User: Which surface of the target does this nanobody cover? The target is a protein tyrosine phosphatase domain from a bony vertebrate.

Target: MLQLCKITDALLIGNARSACSDELIGREGVTLCVNVSKQQPFPSARVGTLRVPVYDDPNENLYKYFDRCADAVQDEAGRGGRTVVYCKNGRSRSATVCVAYLMKHRSLSLTDAFQEGGTVVQ

Starting nanobody: QVQLVESGGGLVQPGGSLRLSCAASGFTLSDATSSWVRQAPGEGFEWVSSIDDDGDTYDGDSAKGRFTTSRDDAKNTLYLQMSNLQPEDTGVYYCATIYFISSTRAGFSWGQGTQVTVSS

The two are predicted to dock like this:
């Protein structure tokens, strides 16, 4: 079954098959697709797009894209939008980009709970 | 409950080595993507490395050639082996993880951090 996985109200993670389902994109209210791949397609739906053109390869340097991706996700959330971050399988490259966003933009809201670490769960 | 606890930090001289650990509970690291990030005083977070569920690692520029990220699935523990440490490596090191609660929900968690200080 095709599914997009919610991390926050404004952020989802998924694989390319699910993110290319126009029905899921519409149902989940996605407004921005961050595609962490060289070869995976975007959905046909009219949504914002951002490609991070990296292979699923340990030698790829995802780091150089983190600030741009994190800021794009935050800007989209700030205007009430919802972003899906995806790669082929939705478990490595896309998850790493999601961590970059969450550490950059969401960890500060949890600073008061710093002594025990932070958790973002809906 | 989900918990990540970093340890192994300390004071070392330039050129020294440290091994950081991140013990996870409440979820399985081999089903997650986990990352090491660090923060120097007065600065933002810097990405160090990530390891995915297959055990493949992705290293930032600061880690290449000097740091090795690994995972012990039996102990549910993430490691960062650091070598040839320099003063610019000083900071608080955190482990951070995206873990899947269900097919439609994921969580994000990070620990309290462990201090690494590289000084003469």
């Amino acid at each position: 079954m095709l599914q997009l996985c919610k991390i926050t109200d404004a952020l989802l993670i998924g694989n390319a098959r699910s993110a290319c389902s126009d029905e899921l994109i519409g149902r989940e209210g996605v407004t921005l697709c961050v595609n962490v791949s060289k070869q995976q397609p975007f959905p046909s739906a009219r949504v914002g797009t951002l490609r991070v053109p990296v292979y699923d390869d340990p030698n790829e340097n995802l780091y150089k894209y983190f600030d741009r991706c994190a800021d794009a996700v935050q800007d989209e959330a700030g205007r009430g939008g919802r972003t899906v971050v995806y790669c082929k399988n939705g478990r490595s490259r896309s998850a790493t980009v999601c961590v970059a966003y969450l550490m950059k933009h969401r960890s500060l809201s949890l600073t008061d709970a710093f002594q025990e670490g932070g958790t973002v769960v809906q | 409950q989900v918990q990540l606890v970093e340890s192994g930090g300390g004071l070392v001289q330039p050129g020294g080595s440290l091994r950081l650990s991140c013990a996870a509970s409440g979820f399985t690291l081999s089903d997650a993507t986990s990352s090491w990030v660090r923060q120097a005083p007065g600065e933002g977070f810097e990405w160090v490395s990530s390891i995915d569920d297959d055990g493949d690692t992705y290293d930032g520029d600061s880690a290449k050639g000097r740091f090795t990220t690994s995972r012990d699935d039996a102990k549910n523990t993430l490691y960062l082996q650091m070598s040839n440490l320099q003063p610019e490596d000083t900071g608080v090191y955190y482990c951070a993880t995206i873990y899947f609660i269900s097919s439609t929900r994921a969580g994000f968690s990070w620990g309290q951090g462990t201090q690494v200080t590289v000084s003469s």

Reply: It covers a largely hydrophobic helical face around the target's A95, T96, V99, L102 and M103. Beside this lie strand segments at C5 to I7 and G118 to V120, which pair with the binder's CDR3, and polar loops carrying D56 and R91, which meet CDR1 and CDR2. Numbering is sequential along each chain, with no antibody scheme.

All structures and outcomes here are computed, not measured, and binding changes reflect how a structure prediction model rates each interface. Each design is compared with the template, the best design up to that point.

User: What does A106L/G107A do in the binder's CDR3?

Reply: The model makes this design much less likely to bind. L106 keeps the backbone hydrogen bond to the target's K6 and adds contact with C5 and I7, while A107 only grazes the target. Further along, the binder's S109 loses its bond to the target's G118, and W110 leaves M103. Extra bulk may disturb the strand pairing, though neither edit is tested alone.

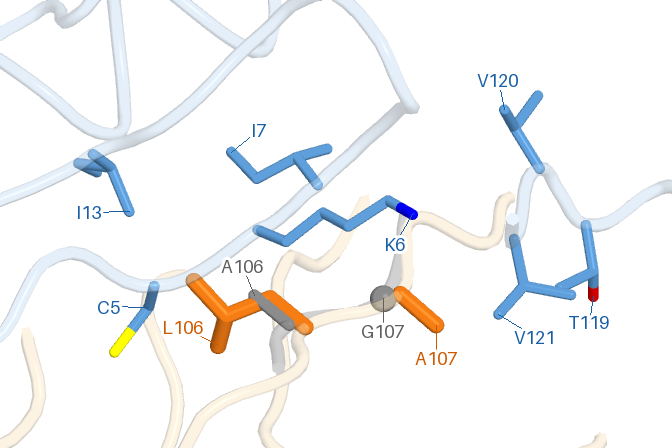
A106L/G107A near the target's C5, K6, I7 and V120, with old side chains in gray, new ones in orange and target residues in blue. These views use one predicted model apiece and draw its polar contacts as dashes; the text follows the consensus of the predictions, so the two can differ.

User: And S35I/Y58R, in CDR1 and CDR2?

Reply: This design is more likely to bind, by the model, and becomes the template. The binder's S35 hardly reaches the target's V99, whereas I35 rests against both T96 and V99. R58 replaces the tyrosine's hydrogen bond to the target's D56 with a salt bridge and bonds to the backbone of Y55 and D57, although it sits near the like-charged R93. Better hydrophobic filling and charge pairing are both plausible causes, and their shares cannot be separated.

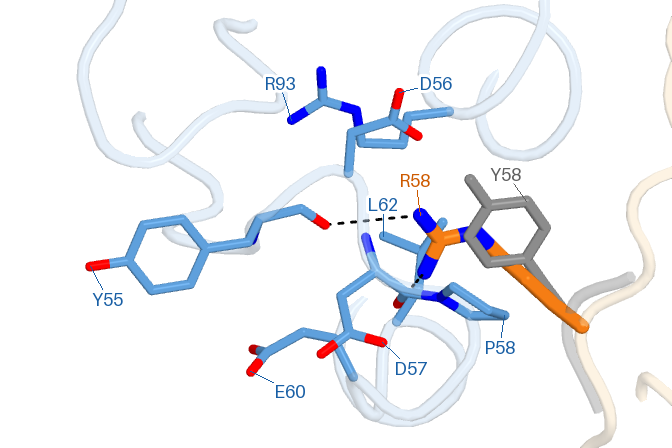
Y58R beside the target's Y55, D56, D57, P58 and R93.

User: What about I35F/S102R?

Reply: Predicted binding becomes far less likely. F35 still meets the target's T96 and V99 and adds A95, but the binder's W47 loses the target's A100. In CDR3, S102 only brushes the target's C5, and R102 finds no stable partner. The ring may crowd the helical face, though the arginine could also be responsible.

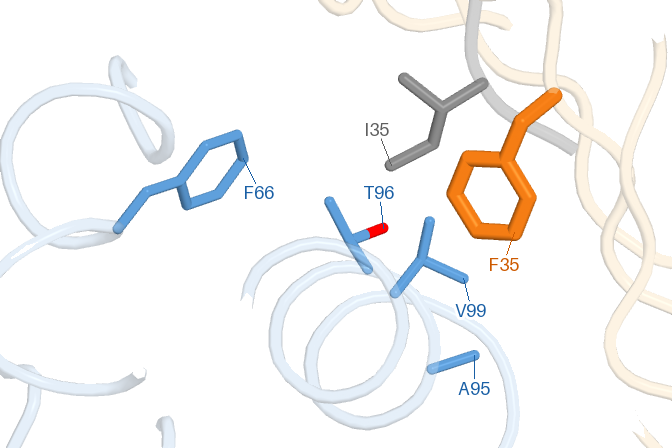
I35F with the target's F66, A95, T96 and V99.

User: How does R105E fare in CDR3?

Reply: It is about as likely to bind as the template, by the model, and is not kept. Either side chain only skims the target's C5, K6 and Q122, which probably explains why reversing the charge matters so little.

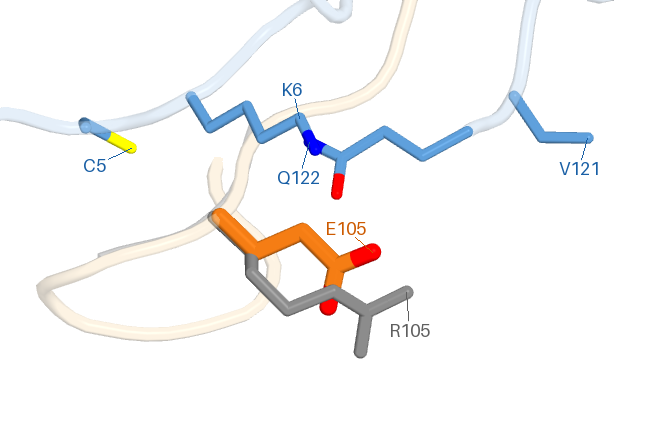
R105E near the target's C5, K6, V121 and Q122.

User: What happens with T33Q/A96I?

Reply: The model rates it much less likely to bind, so the template stands. In CDR1, Q33 trades the threonine's hydrogen bond to the backbone of the target's R91 for one to S92. At the base of CDR3, I96 touches the target's V99 as well as M103. Meanwhile the binder's D52 loses the target's S92, and F108 loses M103, suggesting that the larger side chains displace their neighbors.

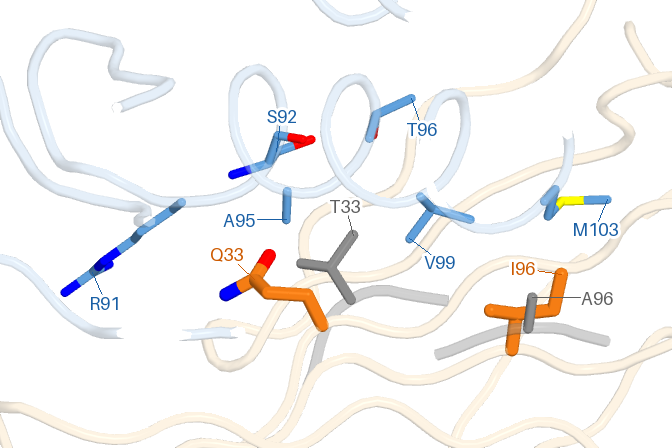
T33Q/A96I among the target's R91, S92, A95, V99 and M103.

User: What does the model make of F108T?

Reply: Binding is predicted to be far less likely, and the edit is dropped. The binder's F108, in CDR3, spans the target's V99, L102 and M103, but threonine reaches only L102. A small, partly polar side chain probably leaves this hydrophobic patch poorly covered, even though the binder's V37 gains contact with M103.

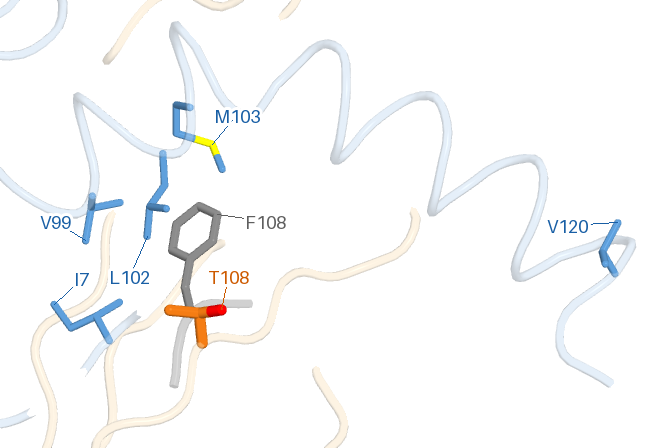
F108T facing the target's V99, L102, M103 and V120.

User: And R58W/F100V?

Reply: This pair is much less likely to bind, by the model, and is not carried forward. W58 lies along the target's D56 to P58 and R93 and hydrogen bonds to S92, but gives up the salt bridge and the bonds to the loop's backbone. In CDR3, F100 touches the target's C5, I13 and R91, whereas V100 has no lasting contact. Either loss could account for the drop.

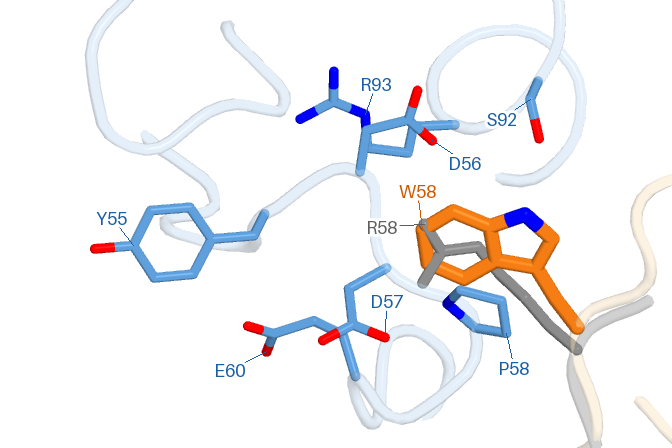
R58W with the target's D56, D57, P58, S92 and R93.

User: How about I35F/F108M?

Reply: The model's chance of binding falls sharply, and the template stays. F35 again adds the target's A95, while M108 holds V99 and L102 but misses M103. The whole binder shifts, and its W110 loses the target's L110. Both designs containing F35 fare badly, but each carries another edit, so the ring's own effect is uncertain.

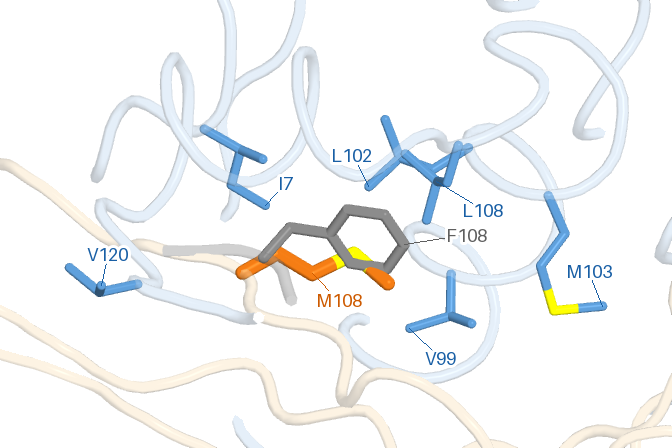
F108M near the target's V99, L102, M103 and V120.

User: What does A106G do?

Reply: It makes the design less likely to bind, by the model, and is set aside. The backbone hydrogen bond to the target's K6 survives, so the contacts do not explain the decline. Glycine's flexibility may make this paired stretch of CDR3 less stable.

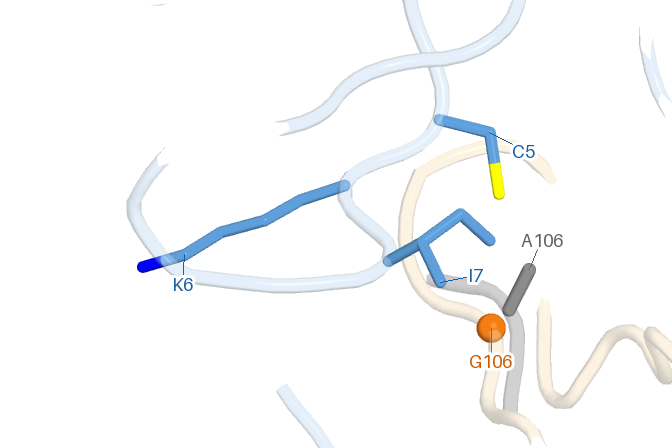
A106G alongside the target's C5, K6 and I7.

User: What about F100W?

Reply: The model finds it more likely to bind, and it joins S35I/Y58R in the template. W100 keeps contact with the target's R91 but lets go of C5 and I13. Elsewhere, the binder's D31 gains a salt bridge with R91 and S50 gains hydrogen bonds to the target's Y63, while W110 loses L110. The larger ring may help indirectly, by adjusting how the neighboring loops sit.

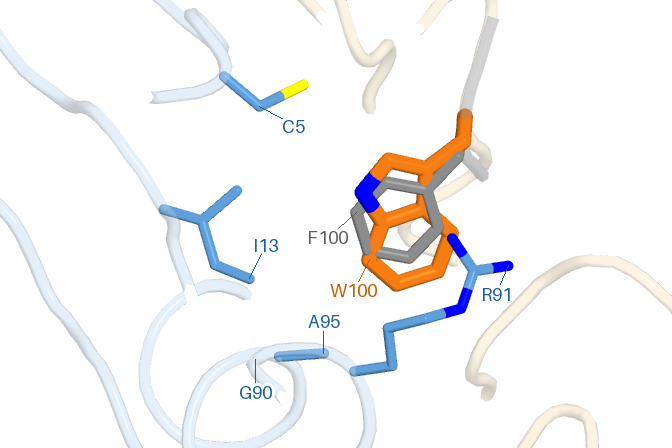
F100W with the target's C5, I13, G90, R91 and A95.

User: How does A106G fare on this template?

Reply: Once more the design is less likely to bind, by the model, and is not kept. The bond to the target's K6 persists, and the binder's W100 even picks up C5. The repeat suggests that alanine's methyl group matters, perhaps by restraining the backbone.

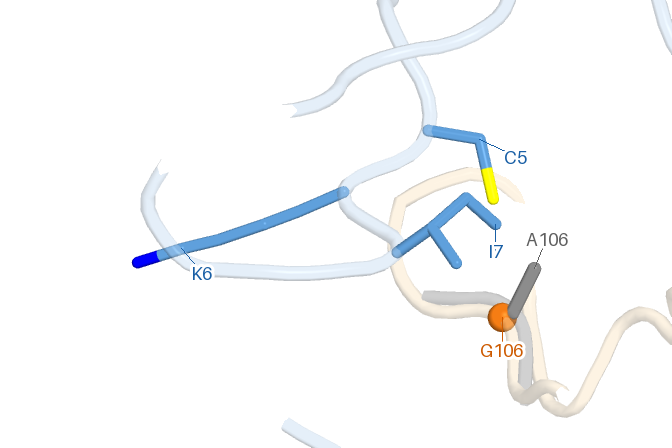
A106G next to the target's C5, K6 and I7.

User: And F108L?

Reply: Predicted binding is much less likely, so phenylalanine stays. Leucine retains the target's V99 and L102 and the backbone bond to V120, but not M103. The binder's A96 also loses M103, I98 loses I7, and D31 loses its salt bridge. Threonine, methionine and leucine all miss M103, which suggests that the patch needs the ring's reach as well as its hydrophobicity.

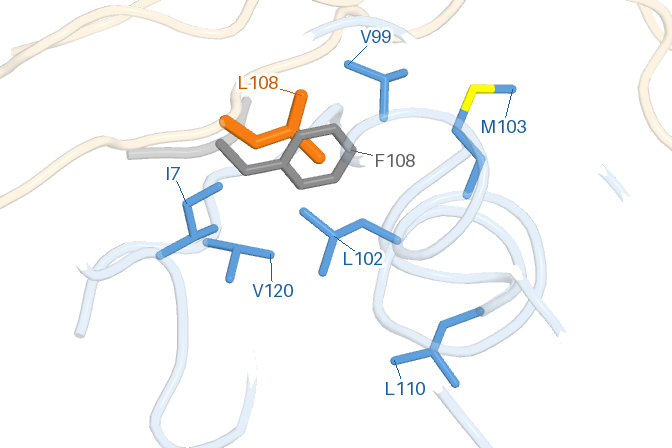
F108L facing the target's V99, L102, M103 and V120.

User: What happens with A106R?

Reply: By the model, it is less likely to bind, and the template is unchanged. R106 keeps the backbone bond to the target's K6 without gaining a side-chain partner. The binder's I98 loses the target's I7, W100 moves from R91 to C5, and D54 replaces D31 in pairing with R91. A long side chain here seems to unsettle its surroundings.

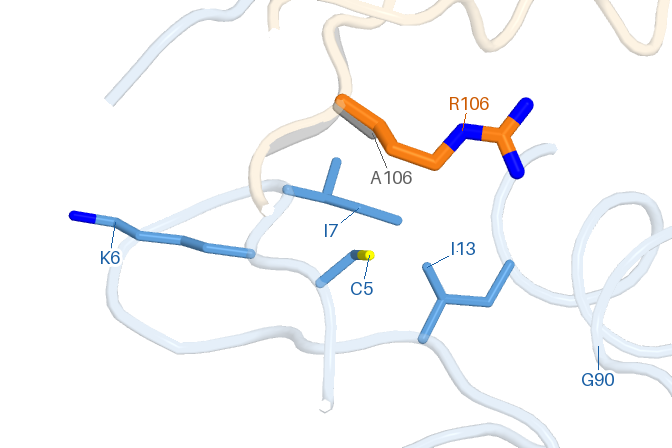
A106R near the target's C5, K6, I7 and I13.

User: How about S103A, in CDR3?

Reply: The modelled likelihood of binding is essentially unchanged, and the template keeps serine. The binder's S103 hydrogen bonds to the target's Q3, while alanine only brushes Q3, L4 and C5. That bond appears to contribute little, as is common at an interface's edge.

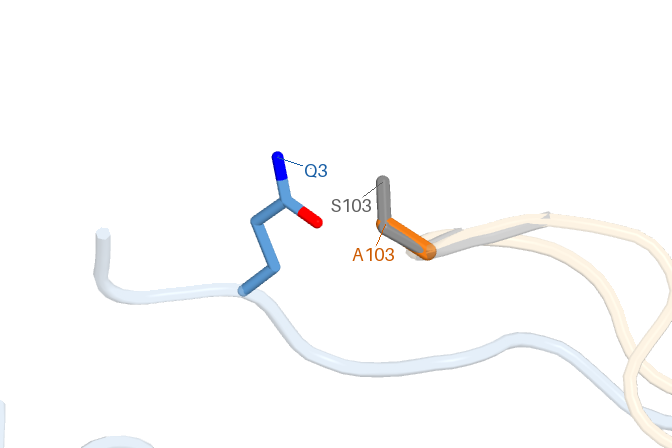
S103A beside the target's Q3.

User: What does D31E/S50Y do?

Reply: This design comes out less likely to bind in the model and is dropped. In CDR1, E31 keeps the negative charge but loses the salt bridge to the target's R91. In CDR2, Y50 rests on the target's T96 instead of hydrogen bonding to Y63, and the binder's R58 also loses its bond to Y63. The shorter side chains may suit these polar contacts better, though neither edit is isolated.

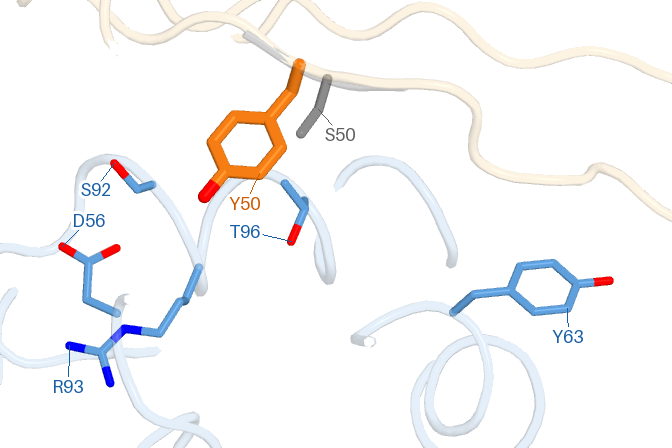
S50Y among the target's D56, Y63, S92, R93 and T96.

User: And D31P/T33S?

Reply: The prediction is a design less likely to bind, so neither edit is kept. Proline cannot form the salt bridge to the target's R91 and makes no steady contact. S33 preserves the hydrogen bond to the R91 backbone but, lacking threonine's methyl group, loses A95. Either loss may matter, and new contacts between the binder's W100 and the target's C5 and I13 do not compensate.

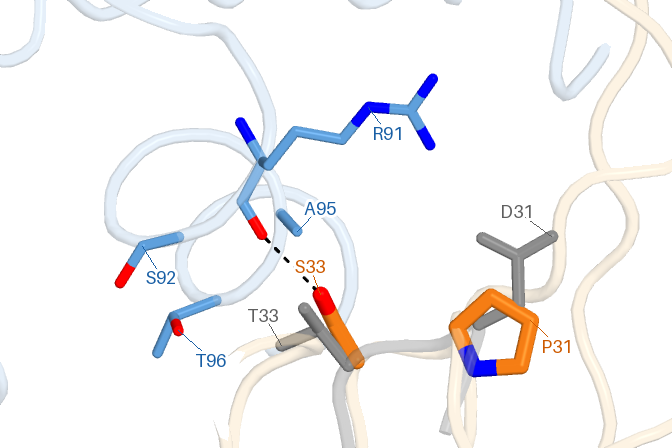
D31P/T33S near the target's R91, S92, A95 and T96.

User: What about S102N?

Reply: It is neither more nor less likely to bind, by the model, and is not adopted. Serine and asparagine both just graze the target's C5. The binder's W110 regains the target's L110, with no evident benefit.

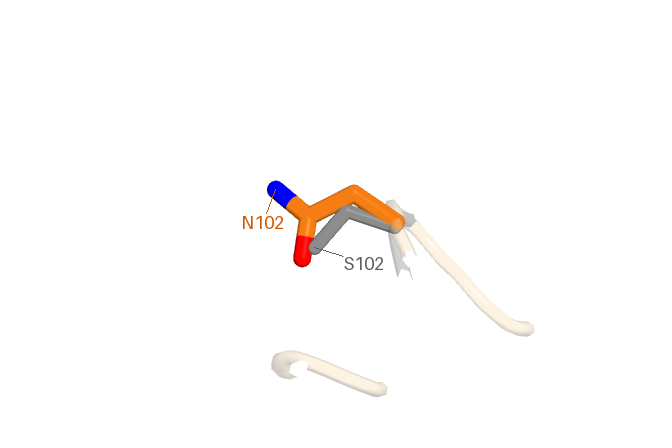
S102N, with no target residue close enough to be drawn.

User: Which design is best overall, and what does this target want from a binder?

Reply: The best carries S35I/Y58R/F100W. The model rates it more likely to bind than the starting nanobody and is confident in its interface.

Final design: QVQLVESGGGLVQPGGSLRLSCAASGFTLSDATSIWVRQAPGEGFEWVSSIDDDGDTRDGDSAKGRFTTSRDDAKNTLYLQMSNLQPEDTGVYYCATIYWISSTRAGFSWGQGTQVTVSS

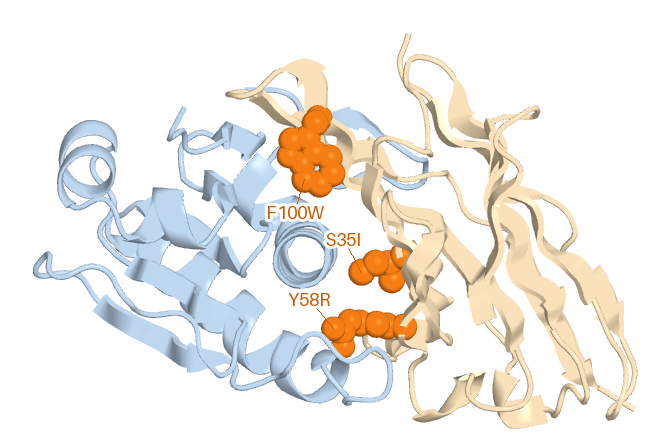
The final complex, with the target in pale blue, the binder in pale orange and the side chains that differ from the start as orange spheres.

The predictions favor hydrophobic cover of the target's helical face. The clearest case is the binder's F108 across V99, L102 and M103, with W47, I98 and W110 nearby. Isoleucine at binder position 35 and arginine at 58, facing the target's D56, are favored as a pair. Around the target's R91, the preferred arrangement is tryptophan at 100 with D31, T33 and D53, while the small S50 bonds to the target's Y63.

CDR3 pairs through its backbone with the target's K6 and V120, and alanine does best among the residues tried at binder position 106. Positions 102, 103 and 105 tolerate some changes without predicted gain.

The predictions argue against smaller or nonaromatic side chains at 108, and against glycine or long side chains at 106. With less certainty, because those edits come in pairs, they also disfavor extra bulk at 33, 35, 50, 96 and 107, and giving up the charges at 31 and 58.